# Shaping a minibinder for a CRP/FNR family regulator

The target is a CRP/FNR family transcription regulator from Bacillaceae.

Target sequence: MNKLRLLSEISLFEEMPDHKLKEIDMITQMTTVKKGTLIYTPDTPVEVLYFLKQGQVRLYRVNEEGKQFTIDVLVDGNLFGETSSLSLSDDSTYAEAMTDSYICIVKQENMEAFLEDNPATALRLISLLTERLKELQNFSEKMALSDVKH

Starting binder: MDISAAERLLLRFLIRLVNNGGRISEEERRRLIRILERLIRNSDDPEFRRAMQDLLDFFRRQYFER

Predicted starting complex, target first:
């Protein structure tokens, strides 16, 4: 009930008919995490996708000296996850809640199976990721130019 | 044709790139371009082809501007 409404507010699942939202509901778990919670670490890799419904999540790596390097700070609507089980020695990626957050959790294989049966949704996800990549590149280029000029 | 496998690989690539800040190696870029070319070649859906072409142009342009 509340979960179906929360799922329908996620951009990827917008405008889905109710029977498709029920399919997503069956393969997802909506949960809250407190600020400071480690959503995943390199030590517990399960091929899992997360949708950040509300909140802020920091993705970071830790080097061999224990120093943290922030990769990104995710906001509402962002997709993250997929701890690589095939990554070798330096895959020390962490996801930490920076605020109290609501997240939608799904196993990657279940989402992929759903997308095979729902090609319009798969195309929408690809488009969202493409736009996010363009934003990331534009931001990085602006930062580089700003550092040089300022 | 194993277009589902190529599409899955594309999605996994894109998710990883978004979550690593958009950084891509030259080898990864070339592999992604080949995946996109295969998807375009093997699809007759105009909307899908357009989306794949947009992404292909993006990664080709990245190479020359860097």
């Amino acid at each position: 009930m509340n979960k179906l409404r929360l799922l329908s507010e996620i951009s990827l699942f917008e405008e889905m008919p109710d029977h498709k939202l029920k399919e997503i509901d069956m393969i997802t778990q909506m949960t809250t995490v407190k600020k400071g919670t480690l959503i995943y670490t390199p030590d517990t890799p399960v091929e899992v996708l997360y949708f950040l419904k509300q909140g802020q999540v920091r993705l970071y790596r830790v080097n061999e000296e224990g120093k943290q390097f922030t990769i990104d700070v995710l906001v509402d609507g962002n997709l993250f996850g997929e701890t690589s089980s095939l990554s070798l020695s330096d895959d020390s990626t962490y996801a930490e809640a920076m605020t109290d957050s609501y997240i939608c959790i799904v196993k990657q294989e279940n989402m992929e199976a759903f997308l095979e049966d729902n090609p319009a949704t798969a195309l929408r996800l690809i488009s969202l990721l493409t736009e996010r990549l363009k934003e990331l590149q534009n931001f990085s280029e602006k930062m580089a130019l700003s550092d040089v000029k300022h | 044709m194993d277009i589902s496998a190529a599409e899955r690989l594309l999605l996994r690539f894109l998710i990883r790139l978004v979550n690593n800040g958009g950084r891509i190696s030259e080898e990864e870029r070339r592999r992604l371009i080949r995946i996109l070319e295969r998807l375009i070649r093997n699809s007759d859906d105009p909307e899908f082809r357009r989306a794949m072409q947009d992404l292909l142009d993006f990664f080709r342009r990245q190479y020359f501007e860097r």

All structures and changes in binding described here are computed predictions, and none has been checked by measurement.

## The binder's helices and the target's helical face

Problem: What do threonine in place of Leu55 and leucine in place of Gln62 do in the binder's helix 3?

Solution: They are predicted to be deleterious, so the starting binder remains the working design. Both positions keep their target partners, Thr130 and Gln137, and Thr55 even adds a hydrogen bond to Thr130. That bond may not repay the loss of leucine's nonpolar surface.

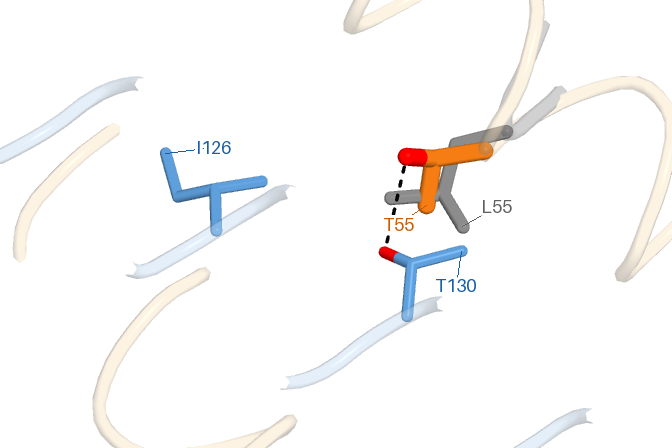
Threonine (orange) in place of Leu55 (gray), with target Ile126 and Thr130 (blue). Dashes in these pictures mark polar contacts in a single prediction; only those that persist from model to model count as bonds in the text.

Problem: How does the binder fare with one mutation per helix: histidine in place of Arg16, leucine in place of Glu28 and histidine in place of Gln62?

Solution: This mutant comes out ahead in the prediction and becomes the working design. His16 rests against target Leu86, whereas arginine had no steady partner, and binder Asn20 gains a hydrogen bond to target Arg61. Leu28 makes no lasting contact, and His62 only grazes target Gln137. No single mutation can take the credit.

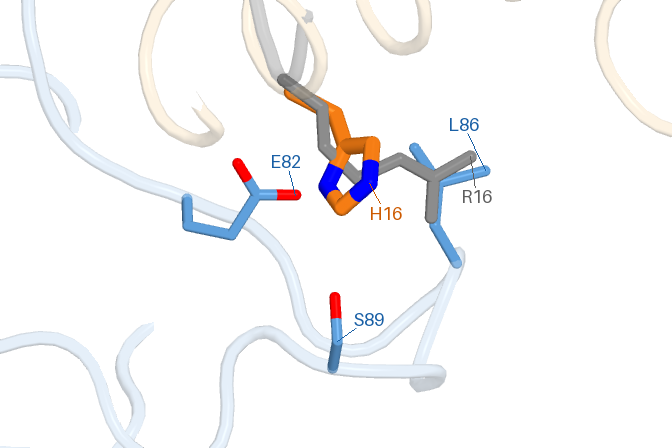
Histidine in place of Arg16, with target Glu82, Leu86 and Ser89.

Problem: What follows from alanine in place of Leu11 and tyrosine in place of Val18 in helix 1, plus isoleucine in place of loop residue Gly21?

Solution: The combination is computed to be strongly unfavorable, with no reliable bound arrangement. Leu11 had met target Leu125 and Ile126, and Val18 target Arg132 and Leu133. Alanine may leave a gap, while the larger residues may crowd the interface.

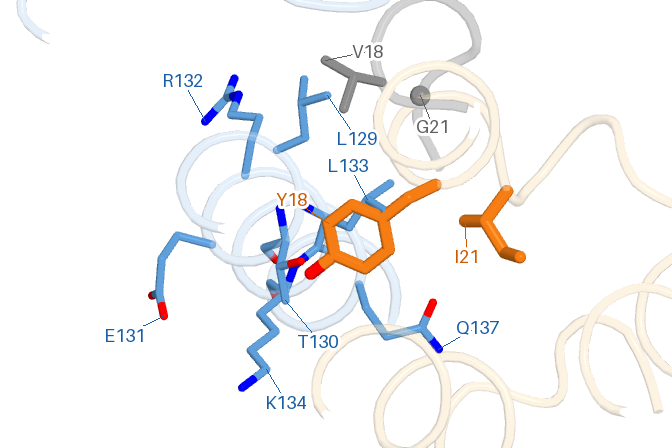
Tyrosine in place of Val18 and isoleucine in place of Gly21, overlaid on the earlier pose beside target Arg132 and Leu133.

Problem: What about glutamine in place of Glu7 in helix 1, with isoleucine in place of Leu55?

Solution: The pair is predicted to be neutral and is not kept. Position 7 still only brushes the target, and Ile55 retains the contact with target Thr130, suggesting that a similar hydrophobic side chain can serve there.

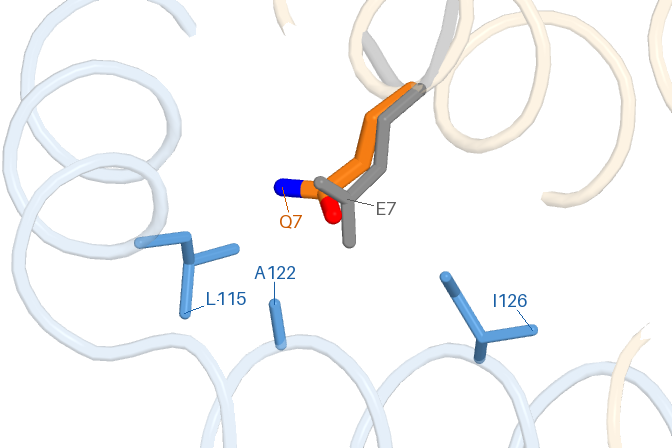
Glutamine in place of Glu7, with target Leu115, Ala122 and Ile126.

Problem: Suppose helix 1 takes valine in place of Leu14, and helix 3 tyrosine in place of Ala51. What happens?

Solution: The mutant is expected to be a much weaker binder and cannot be placed with confidence. Valine may fall short of target Ile126 and Leu129, which leucine reached, and tyrosine may not fit where alanine skimmed target Leu123.

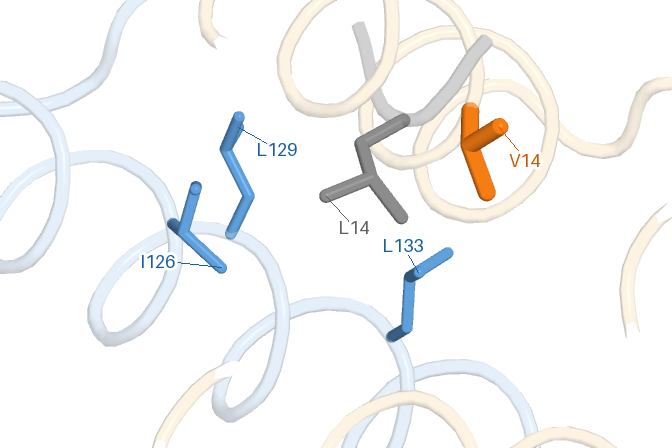
Valine in place of Leu14, overlaid on the earlier pose beside target Ile126, Leu129 and Leu133.

Problem: How do aspartate in place of Val18 and, in helix 3, leucine in place of Phe48 compare with the working design?

Solution: They come out far behind in the prediction, without a dependable pose. Phe48 had only grazed target Leu123. The likelier cost is burying a charge where valine met target Leu133, even with target Arg132 nearby.

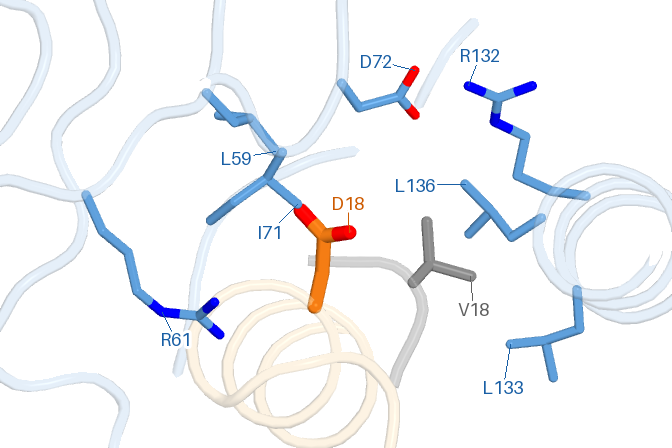
Aspartate in place of Val18, overlaid on the earlier pose beside target Arg132, Leu133 and Leu136.

## The target's strands and the surfaces around them

Problem: What do isoleucine in place of Leu11 and serine in place of Asn19 do in helix 1?

Solution: They are predicted to be beneficial, and both enter the working design. Ile11 keeps target Ile126 but leaves Leu125. Ser19 preserves the hydrogen bond to the backbone of target Gly81 while giving up target Leu59 and Phe80. A smaller side chain may seat the helix more comfortably, but the contacts alone do not explain the gain.

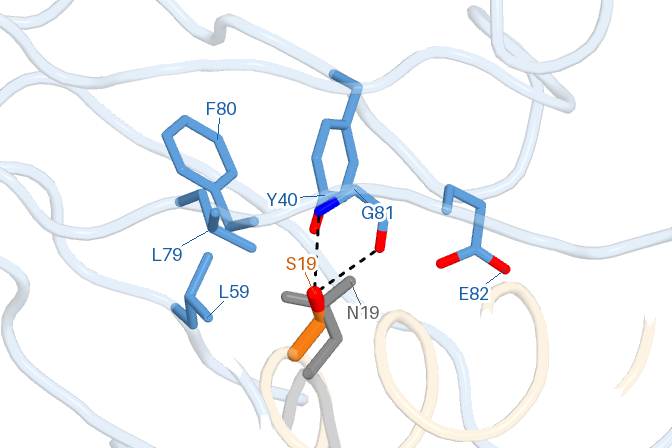
Serine in place of Asn19, with target Leu59, Phe80 and Gly81.

Problem: What comes of leucine in place of Phe13 in helix 1 and proline in place of Glu27 in helix 2?

Solution: The prediction is about level, and neither is kept. Position 13 trades target Leu86 for Leu88, one nonpolar contact for another, while position 27 has no steady partner either way.

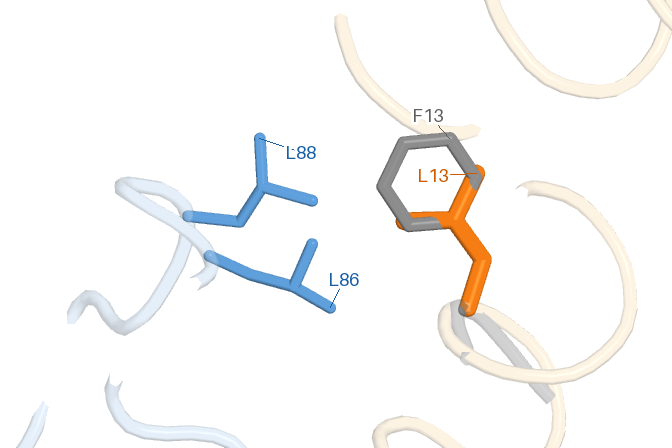
Leucine in place of Phe13, with target Leu86 and Leu88.

Problem: How does helix 3 respond to valine in place of Phe48 and threonine in place of Phe58?

Solution: The change is computed to be unfavorable. Val48 now meets target Leu123, but where Phe58 covered target Leu133, Lys134 and Gln137, threonine merely brushes the latter two. It is probably too small to replace the ring.

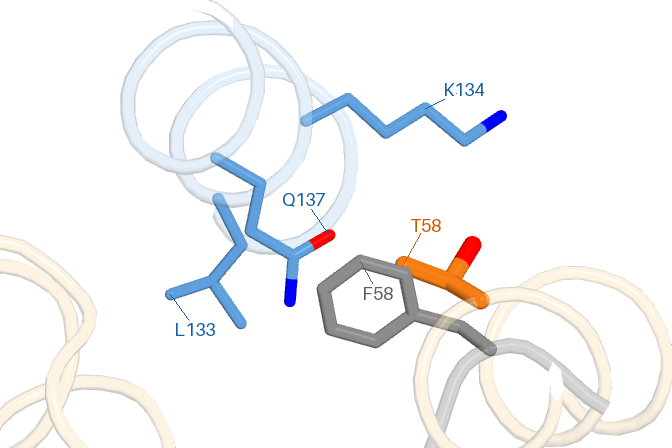
Threonine in place of Phe58, with target Leu133, Lys134 and Gln137.

Problem: What about aspartate in place of Glu7 and leucine in place of Ile15 in helix 1, with lysine in place of loop residue Arg23?

Solution: A weaker binder is expected. The shorter Asp7 loses target Ile126. Leu15 keeps target Leu49 and Gly81 but exchanges Leu129 for Phe80 and Gln108, and Lys23 leaves a positive charge near target Arg61. Losing hold of the target helix may be the cost.

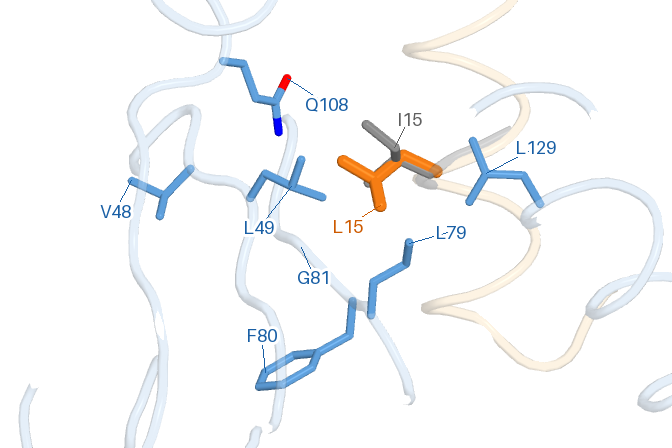
Leucine in place of Ile15, with target Leu49, Phe80, Gln108 and Leu129.

## Around target Leu129 and Leu133

Problem: What results from lysine in place of Leu14, glutamate in place of Phe58 and threonine in place of His62?

Solution: These are predicted to be severely deleterious, leaving no trustworthy pose. The old side chains lay against target Leu129, Leu133, Lys134 and Gln137. Charged replacements would probably have to shed water against the leucines for little return.

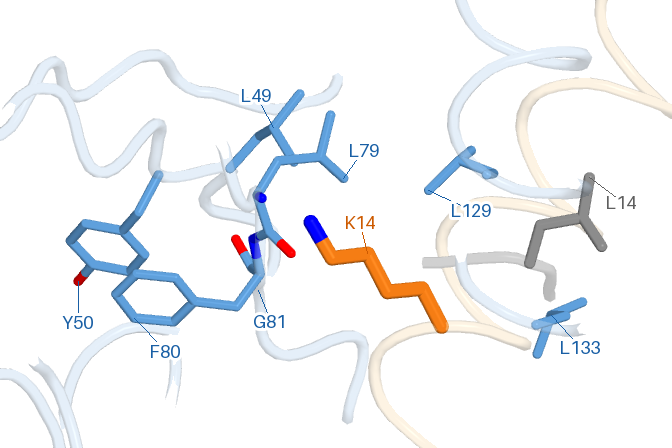
Lysine in place of Leu14, overlaid on the earlier pose beside target Leu49, Leu129 and Leu133.

Problem: What is the effect of histidine in place of Leu17 in helix 1, with glutamine in place of the terminal Arg66?

Solution: The mutant falls far behind in the prediction, and its placement is uncertain. Leu17 had leaned on target Leu133, a surface that polar histidine may suit less well, while Arg66 had scarcely reached target Gln137.

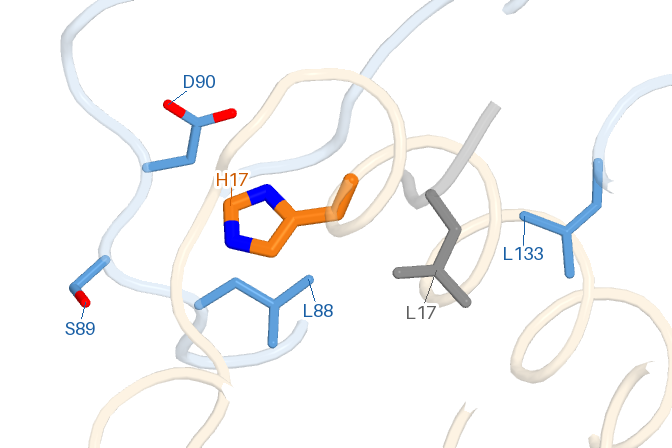
Histidine in place of Leu17, with target Leu88, Ser89, Asp90 and Leu133.

Problem: And if histidine in place of Leu17 comes with threonine in place of Ala51?

Solution: This is computed to be unfavorable, though less severely. His17 still meets target Leu133, and Thr51 settles against target Leu123, which alanine only skimmed. Histidine is the shared suspect, but the contacts do not explain why the two mutants differ.

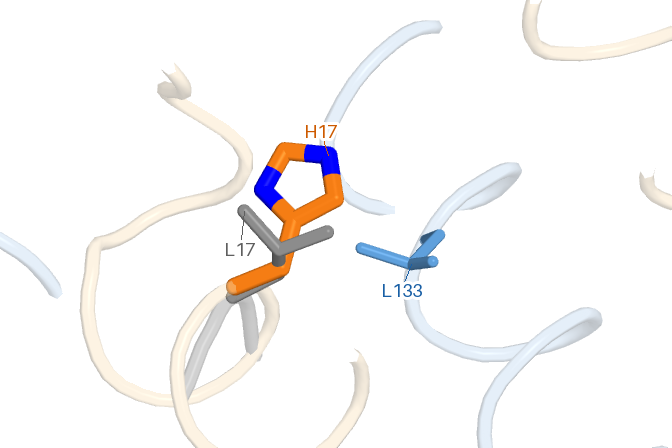
Histidine in place of Leu17, with target Leu133.

## The binder's N-terminal loop and the central interface

Problem: What do glutamate in place of Ile3, in the N-terminal loop, and alanine in place of Leu55 do?

Solution: Much weaker binding is expected, and no convincing complex emerges. Ile3 had rested on target Leu115 and Glu116, so glutamate may face repulsion, while alanine may be too short to reach target Thr130 as leucine did.

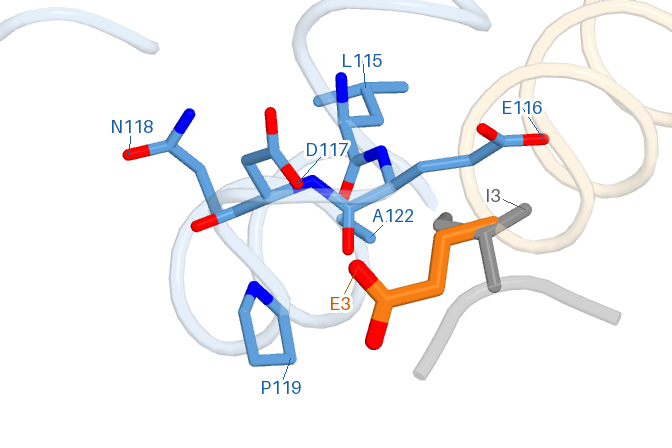
Glutamate in place of Ile3, overlaid on the earlier pose beside target Leu115, Glu116 and Pro119.

Problem: How does helix 1 fare with glutamate in place of Ile11 and histidine in place of Ile15?

Solution: The pair is predicted to be strongly deleterious, with no reliable pose. Ile11 had touched target Ile126, and Ile15 target Leu49, Gly81 and Leu129. This largely nonpolar patch probably offers polar groups few partners.

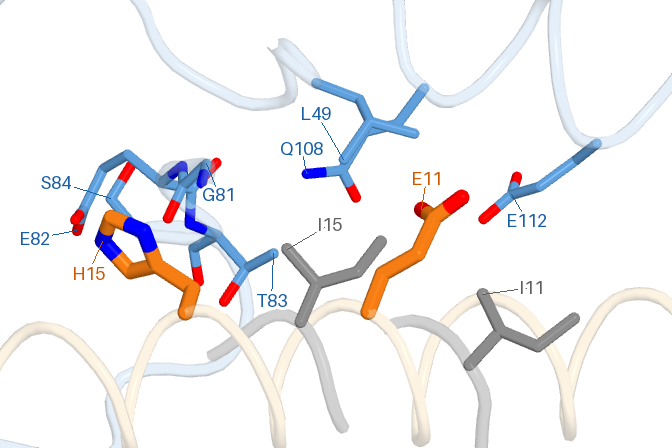
Glutamate in place of Ile11 and histidine in place of Ile15, overlaid on the earlier pose beside target Leu49, Gly81 and Glu112.

Problem: What about methionine in place of Ile15, with lysine in place of Arg23?

Solution: The mutant comes out behind in the prediction. Met15 keeps target Leu49 and Leu129 and trades Gly81 for Leu79 and Phe80. Lys23 moves away from target Arg61, and binder Arg12 loses its packing against target Glu112. Isoleucine's shape may fit best, although lysine accompanies both this and the Leu15 mutant and could be responsible.

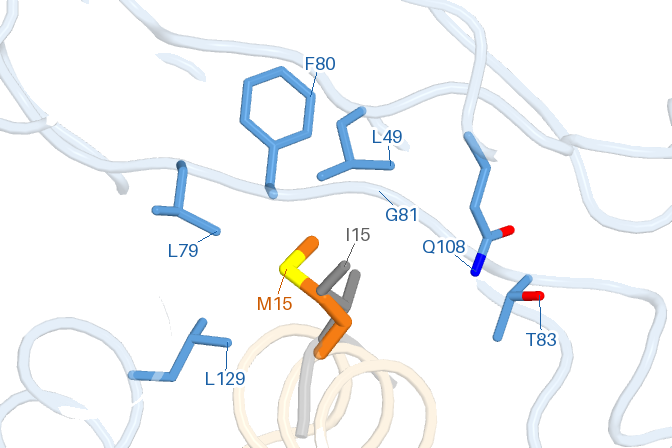
Methionine in place of Ile15, with target Leu49, Leu79, Phe80 and Leu129.

Problem: What happens with threonine in place of Ile11 and lysine in place of Ser19?

Solution: The result is computed to be highly unfavorable, and the binding mode is unresolved. Threonine offers target Ile126 less nonpolar surface, and lysine may be too long for the spot where serine bonded to target Gly81.

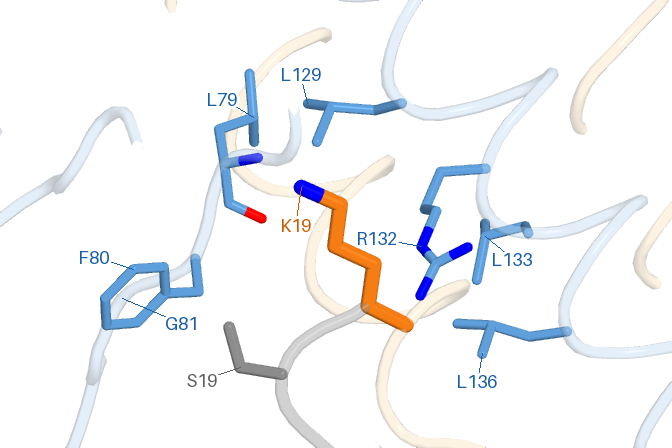
Lysine in place of Ser19, overlaid on the earlier pose beside target Phe80, Gly81 and Arg132.

## The whole interface

The best design carries His16, Leu28 and His62 from one mutant, and Ile11 and Ser19 from another. It comes out far ahead of the start in the prediction, with a confidently modelled interface.

Final binder: MDISAAERLLIRFLIHLVSNGGRISEELRRRLIRILERLIRNSDDPEFRRAMQDLLDFFRRHYFER

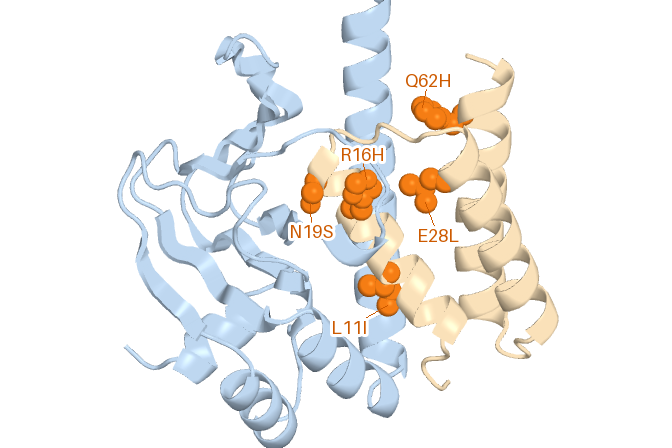
The final complex, with the target pale blue, the binder pale orange and the side chains that differ from the start as orange spheres.

Because the mutations come in groups, preferences at single positions are inferences. The predictions favor a hydrophobic face on binder helix 1, with Ile11, Leu14, Ile15, Leu17 and Val18 against target Leu49, Ile126, Leu129 and Leu133. Beside it, a small polar residue at binder position 19 bonds to the backbone of target Gly81.

On helix 3, they favor leucine or isoleucine at 55 against target Thr130, and a broad ring at 58 over target Leu133, Lys134 and Gln137. At the rim, nonpolar binder Ile3 meets target Leu115, while binder Arg8, Arg12 and Asp54, never mutated, form salt bridges with target Glu116, Glu112 and Lys134, respectively.

The predictions argue against putting charged or polar groups on the hydrophobic face, shrinking its side chains, or adding bulk at binder positions 18, 19, 21 and 51.